Shaping a nanobody against a cold-shock domain surface

An exposed β-sheet poses an awkward chemical problem, because a binder must cover its hydrophobic side chains without stranding the charges among them. The site studied here, on a cold-shock domain (CSD)-containing protein from the FCB group of bacteria, mixed tryptophan, valine and leucine with acidic and basic residues.

The target sequence was: MTDEATTHATGTVEWFDAERGVGLISSDDGAAPCAVHAGTLRACGVASLAAGDRVRFQVRTEGGKRTATDLALLPAVQRWENEGGAVNPSA

The starting nanobody sequence was: DVQLQESGGGLVQAGGSLRLSCAASGSFTFDLYSGWWRQAPGKEREFVARIFKGGSTKLADSVKGRFTISIDSAENTLALQMNRLKPEDTAVYYCFALYDDVYWGQGTQVTVSS

Every structure and every effect on binding described here was a computational prediction, and none was measured. Residues were numbered sequentially along each chain, without an antibody numbering scheme. Each variant was made from, and compared with, the best design up to that point, called the incumbent.

The first variant combined D101V+V102I+Y103W in the binder's third complementarity-determining region (CDR3). The starting design had no reliable placement on the target, so the original residues had no assignable contacts. The prediction was that recognition would deteriorate should these mutations be made. The variant also lacked a dependable pose, leaving the loss unexplained.

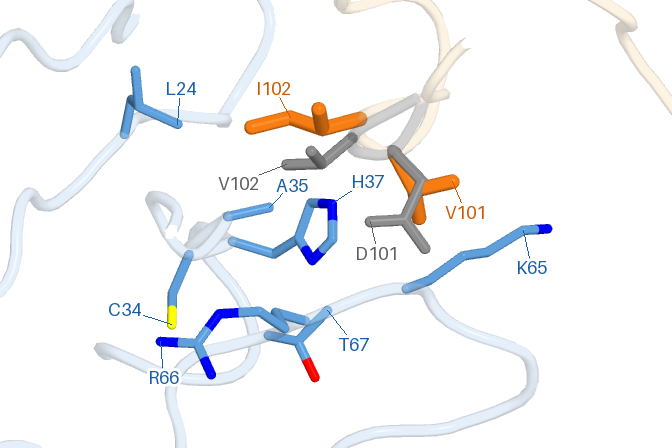
D101V and V102I near target Leu24, Ala35, His37 and Lys65, with old side chains in gray, new ones in orange and target residues in blue. Dashes in these pictures mark polar contacts in a single prediction; the description keeps to bonds found in a majority of the models.

K53R exchanged one basic CDR2 residue, whose contacts were unknown, for another. This variant was predicted to bind about as well as the start. Its placement remained uncertain, and the mutation was not kept.

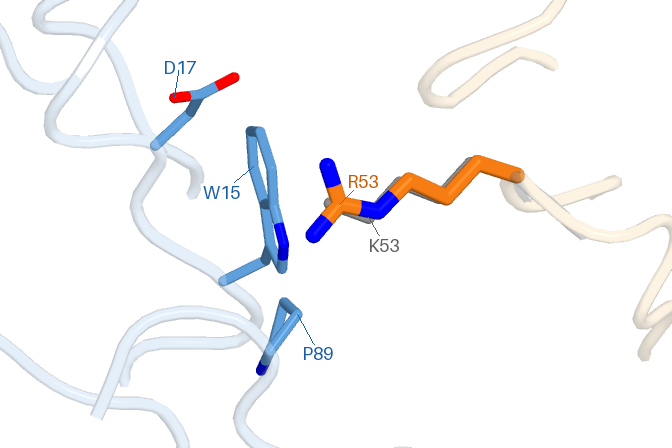
K53R with target Trp15, Asp17 and Pro89, the old binder laid onto the new pose.

D101A removed a CDR3 carboxylate that had no established partner. The computed verdict was a loss. No trustworthy pose emerged to explain it, although this time the cost could be assigned to position 101 alone.

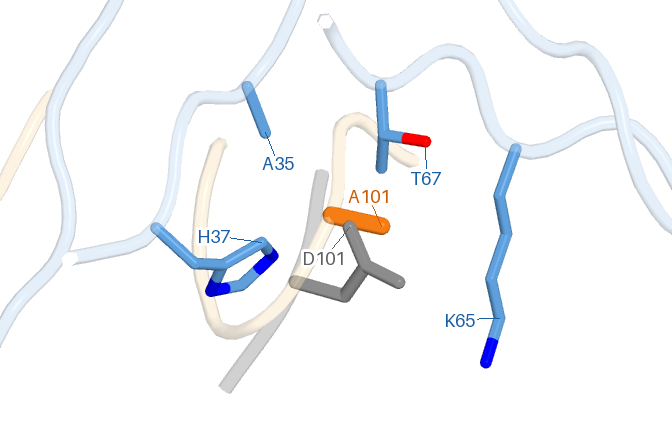
D101A with target Ala35, His37, Lys65 and Thr67.

L32G deleted a CDR1 side chain, again one without known contacts. With it, the binder was predicted to hold the target more tightly, and the variant became the incumbent. A credible pose now appeared, in which Gly32 only grazed target Trp15. Since glycine offered so little contact, it probably helped by removing bulk or by allowing the loop a different backbone conformation.

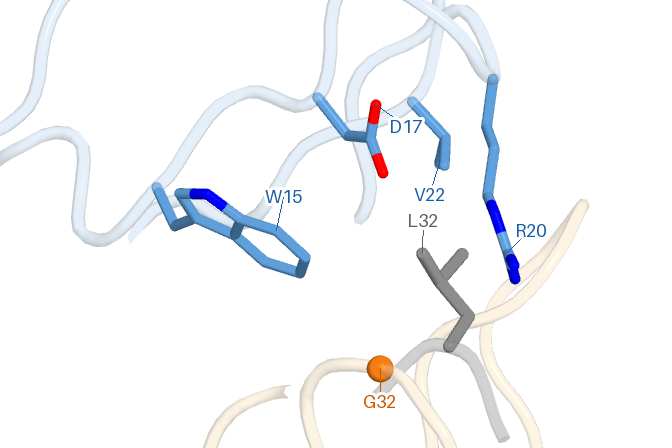
L32G with target Trp15, Asp17, Arg20 and Val22.

G32Y placed an aromatic ring where glycine had grazed target Trp15. It was flagged as probably looser than the incumbent in the modelling, and the pose became uncertain again. Both leucine and tyrosine had thus fared worse than glycine, suggesting that this position needed either space or backbone freedom.

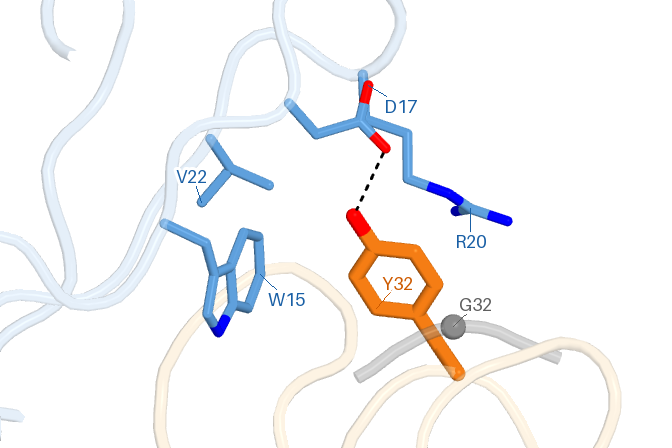
G32Y with target Trp15, Asp17, Arg20 and Val22.

The binder was next changed by D31E, lengthening a CDR1 residue that formed a salt bridge with target Arg20. No net effect on binding was predicted. Glutamate kept the bridge, presumably because the flexible partners could absorb an extra methylene group. Asp31 was retained.

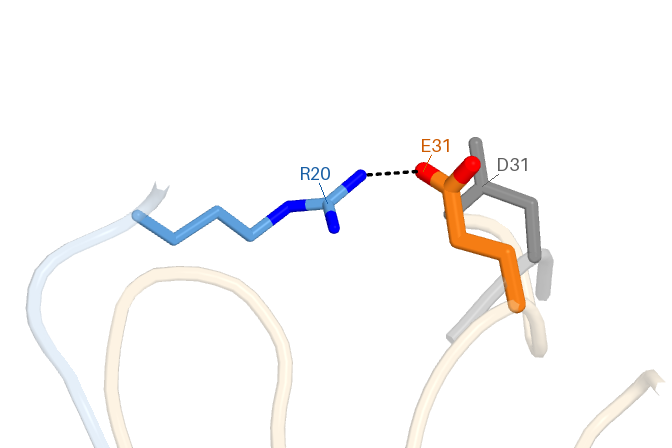
D31E with target Arg20.

D101G removed a side chain that, in the incumbent, lay against target His37 and formed a salt bridge with target Lys65. Recognition was expected to deteriorate with this mutation. The variant could not be placed reliably. As with alanine earlier, loss of the carboxylate was a plausible cause.

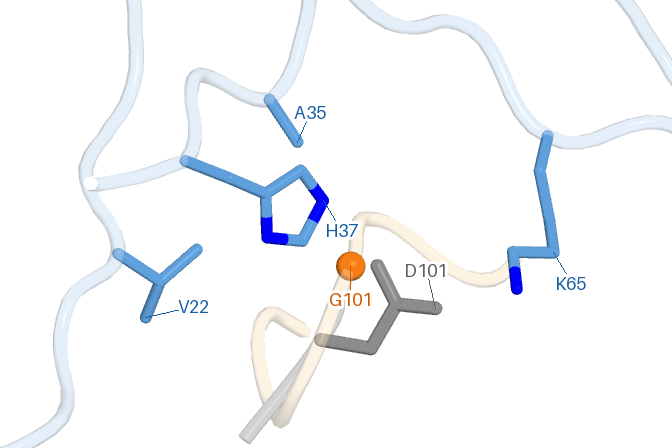
D101G with target Val22, Ala35, His37 and Lys65.

V102L enlarged a CDR3 residue that rested on target Ala35. The variant probably bound better, according to the prediction, and became the incumbent. Leu102 lay against target Leu24 instead, suggesting that its longer reach made a more useful hydrophobic contact in this pose.

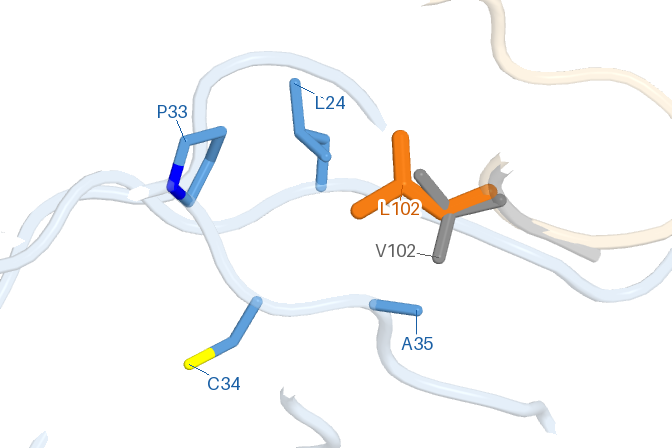
V102L with target Leu24, Pro33, Cys34 and Ala35.

F52Q+F96M+L98S altered three hydrophobic binder residues. Phe52 in CDR2 had contacted target Trp15, while in CDR3 Phe96 had brushed target Leu24 and Leu98 had covered target Trp15, Val22, Gly23 and Leu24. The computed verdict was a large loss, and no dependable pose survived. Polar glutamine and serine were probably poor covers for this nonpolar patch, but the three effects could not be separated.

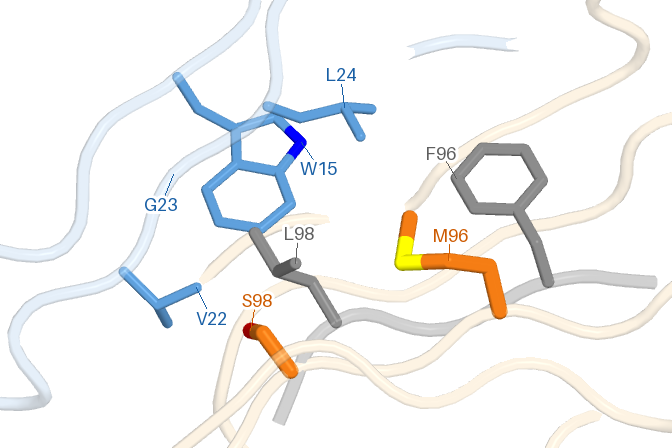
L98S and F96M with target Trp15, Val22, Gly23 and Leu24.

F96Y added a hydroxyl to the ring that brushed target Leu24. With it, the modelled binder appeared to bind just as tightly. Tyr96 made the same marginal contact, and a salt bridge appeared elsewhere between binder Arg50 and target Glu14 without improving the outcome. Phe96 stayed.

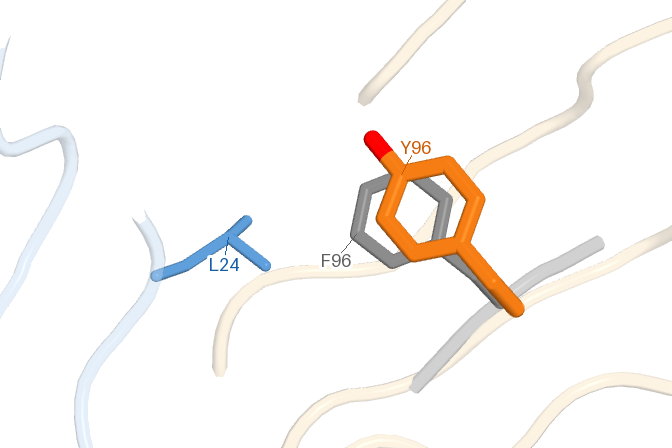
F96Y with target Leu24.

Y33V+Y99G+L102V reduced three side chains in CDR1 and CDR3. Tyr33 had lain against target Glu14, Trp15 and Leu24, Tyr99 against target Arg20, and Leu102 against target Leu24. The prediction flagged the combination as probably tighter, and it became the incumbent.

The pose shifted. Val33 contacted target Trp15, the Gly99 backbone formed a hydrogen bond to target Arg20, and the restored Val102 met target Trp15 and Ala35. Binder Asp31 gained a backbone hydrogen bond to the same arginine, and framework residues Trp37 and Glu44 reached target Glu14 and Gly30, respectively. Binder Leu98 lost contact with target Gly23 and Leu24. Reduced bulk may have let the binder settle differently, although this variant could not credit any one mutation.

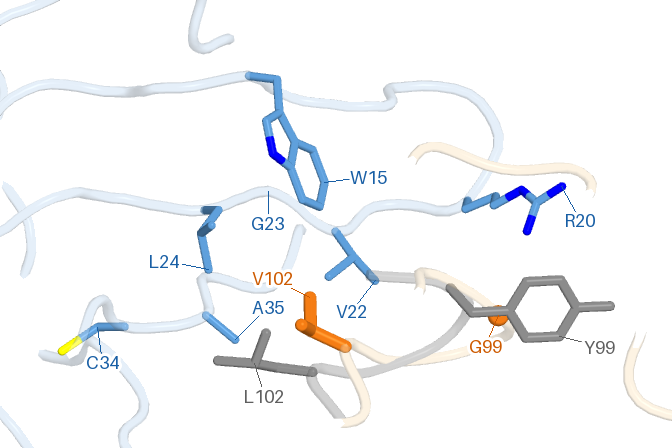
L102V and Y99G with target Trp15, Arg20, Val22, Leu24 and Ala35.

The binder was then changed by R50V, at a CDR2 arginine that formed a salt bridge with target Glu14 and leaned on target Trp15. Severe impairment of binding was predicted, and the placement became unreliable. A short, nonpolar valine could not pair with the carboxylate and probably also lacked the reach to cover the indole ring.

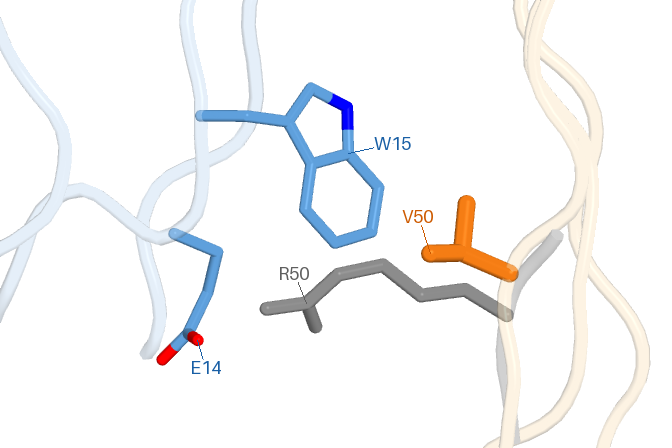
R50V with target Glu14 and Trp15.

Y103R replaced a CDR3 tyrosine that made only glancing contact with target Lys65. Were this mutation made, recognition was expected to deteriorate sharply. Arg103 brought a positive charge close to that lysine, so repulsion was the likely cause. Even a position with little direct contact could apparently be constrained by a neighbouring charge.

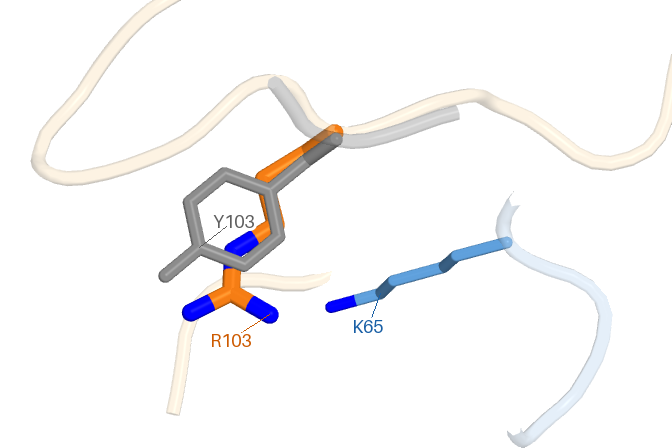
Y103R with target Lys65.

V33W put an indole in place of the valine resting on target Trp15. The variant was predicted to bind far worse, and it had no credible pose. The shifted interface probably left too little room for so large a side chain.

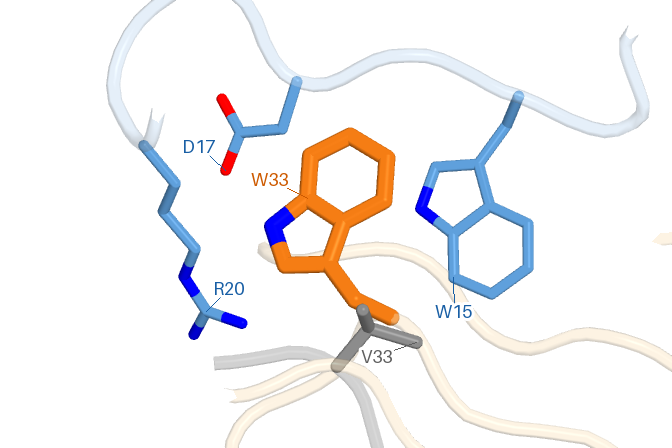
V33W with target Trp15, Asp17 and Arg20.

K58E reversed the charge of a CDR2 residue that made no consistent contact with the target. The computed verdict was a gain, and the variant became the incumbent. Glu58 made no consistent contact either, so the interface contacts did not explain the improvement.

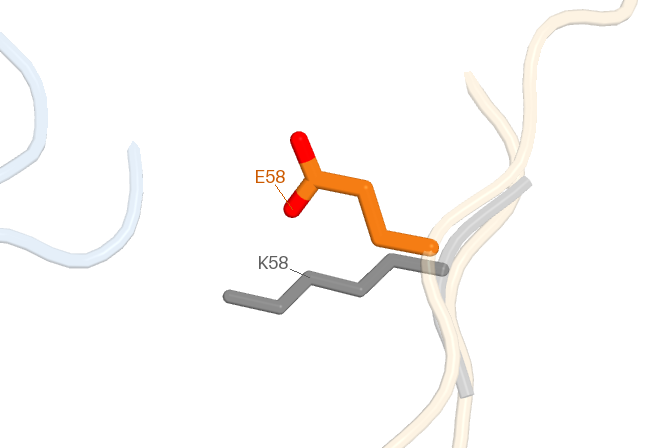
K58E, with no target residue close enough to be drawn.

R50Y replaced the arginine that lay against target Glu14 and Trp15 and formed a salt bridge with the former. With tyrosine, the binder appeared in the prediction to bind about as tightly. Tyr50 lay against both residues and offered a hydrogen bond in place of the bridge. Set beside R50V, this suggested that reach and a polar tip mattered more than positive charge itself. The incumbent kept Arg50.

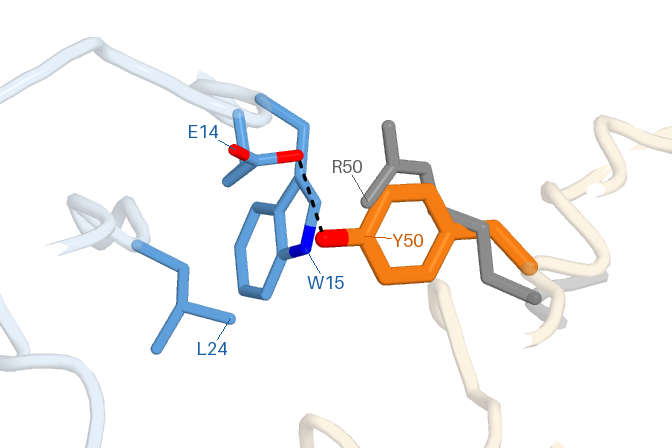
R50Y with target Glu14, Trp15 and Leu24.

V33Y restored the original tyrosine where valine contacted target Trp15. The modelling flagged it as probably much looser than the incumbent. Tyr33 still met that tryptophan, but binder Arg50 and Phe96 no longer did, and binder Asp31 lost its backbone hydrogen bond to target Arg20. Together with V33W, this implied that a large ring here displaced its neighbours, and that Y33V had probably contributed to the earlier combined gain.

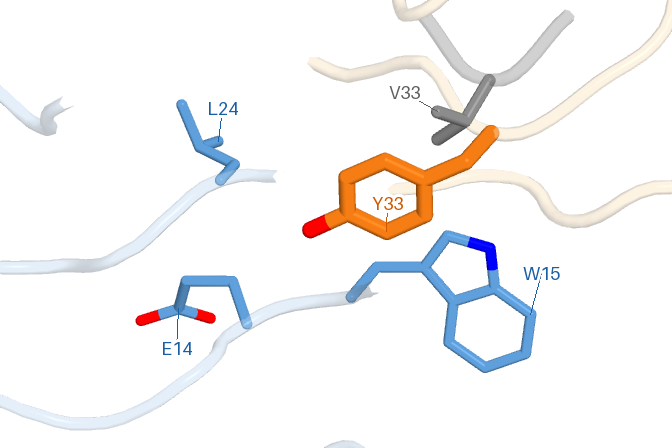
V33Y with target Glu14, Trp15 and Leu24.

The binder was changed by G99D, adding a carboxylate where the glycine backbone formed a hydrogen bond to target Arg20. What followed was a large predicted impairment. Despite their opposite charges, Asp99 scarcely met the arginine. Binder Leu98 also lost its backbone hydrogen bond to it, and binder Phe52 left target Trp15, although binder Asp101 gained packing against target His37. The added side chain probably disturbed the loop conformation that presented the backbone to the arginine.

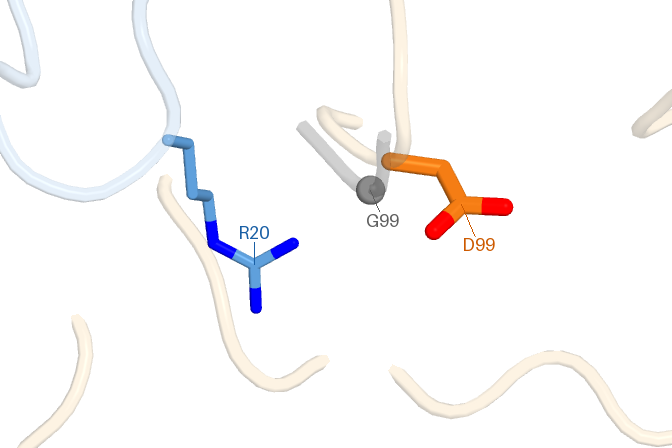
G99D with target Arg20.

The best design overall carried L32G+Y33V+K58E+Y99G, with position 102 back at its original valine. It was predicted to bind far better than the start, and its interface was modelled with confidence.

Its sequence was: DVQLQESGGGLVQAGGSLRLSCAASGSFTFDGVSGWWRQAPGKEREFVARIFKGGSTELADSVKGRFTISIDSAENTLALQMNRLKPEDTAVYYCFALGDDVYWGQGTQVTVSS

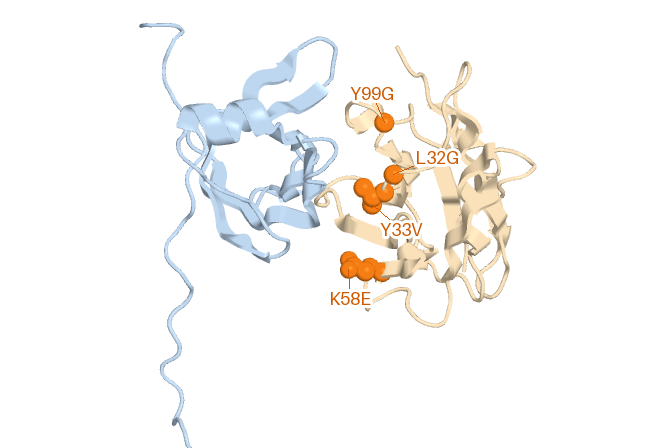
The whole final complex, with the target in pale blue, the binder in pale orange and side chains that differ from the start as orange spheres.

Taken together, the predictions favored a hydrophobic cover centred on target Trp15, supplied by binder Val33, Phe52, Phe96, Leu98 and Val102 alongside Arg50. The framework extended the interface, although its contribution was never tested by mutation. Binder Trp37 and Trp104 lay against target Leu24 and Pro33, and the backbone of binder Arg45 formed a hydrogen bond with that of target Gly30.

Around this core, the predictions favored partners for the target's charges. These were an acidic residue at binder position 31 for target Arg20, aspartate at 101 for target His37 and Lys65, and a long hydrogen-bonding side chain at 50, arginine or tyrosine, for target Glu14. They also favored small residues in the binder loops: glycine at 32, valine at 33, and glycine at 99, whose backbone joined that of Leu98 in engaging target Arg20. Glutamate was preferred to lysine at binder position 58, for no evident structural reason. The changes to avoid in the binder were bulk at 32 or 33, valine at 50, aspartate at 99, loss of the acid at 101, arginine at 103, and the joint replacement of Phe52, Phe96 and Leu98 with smaller or more polar residues.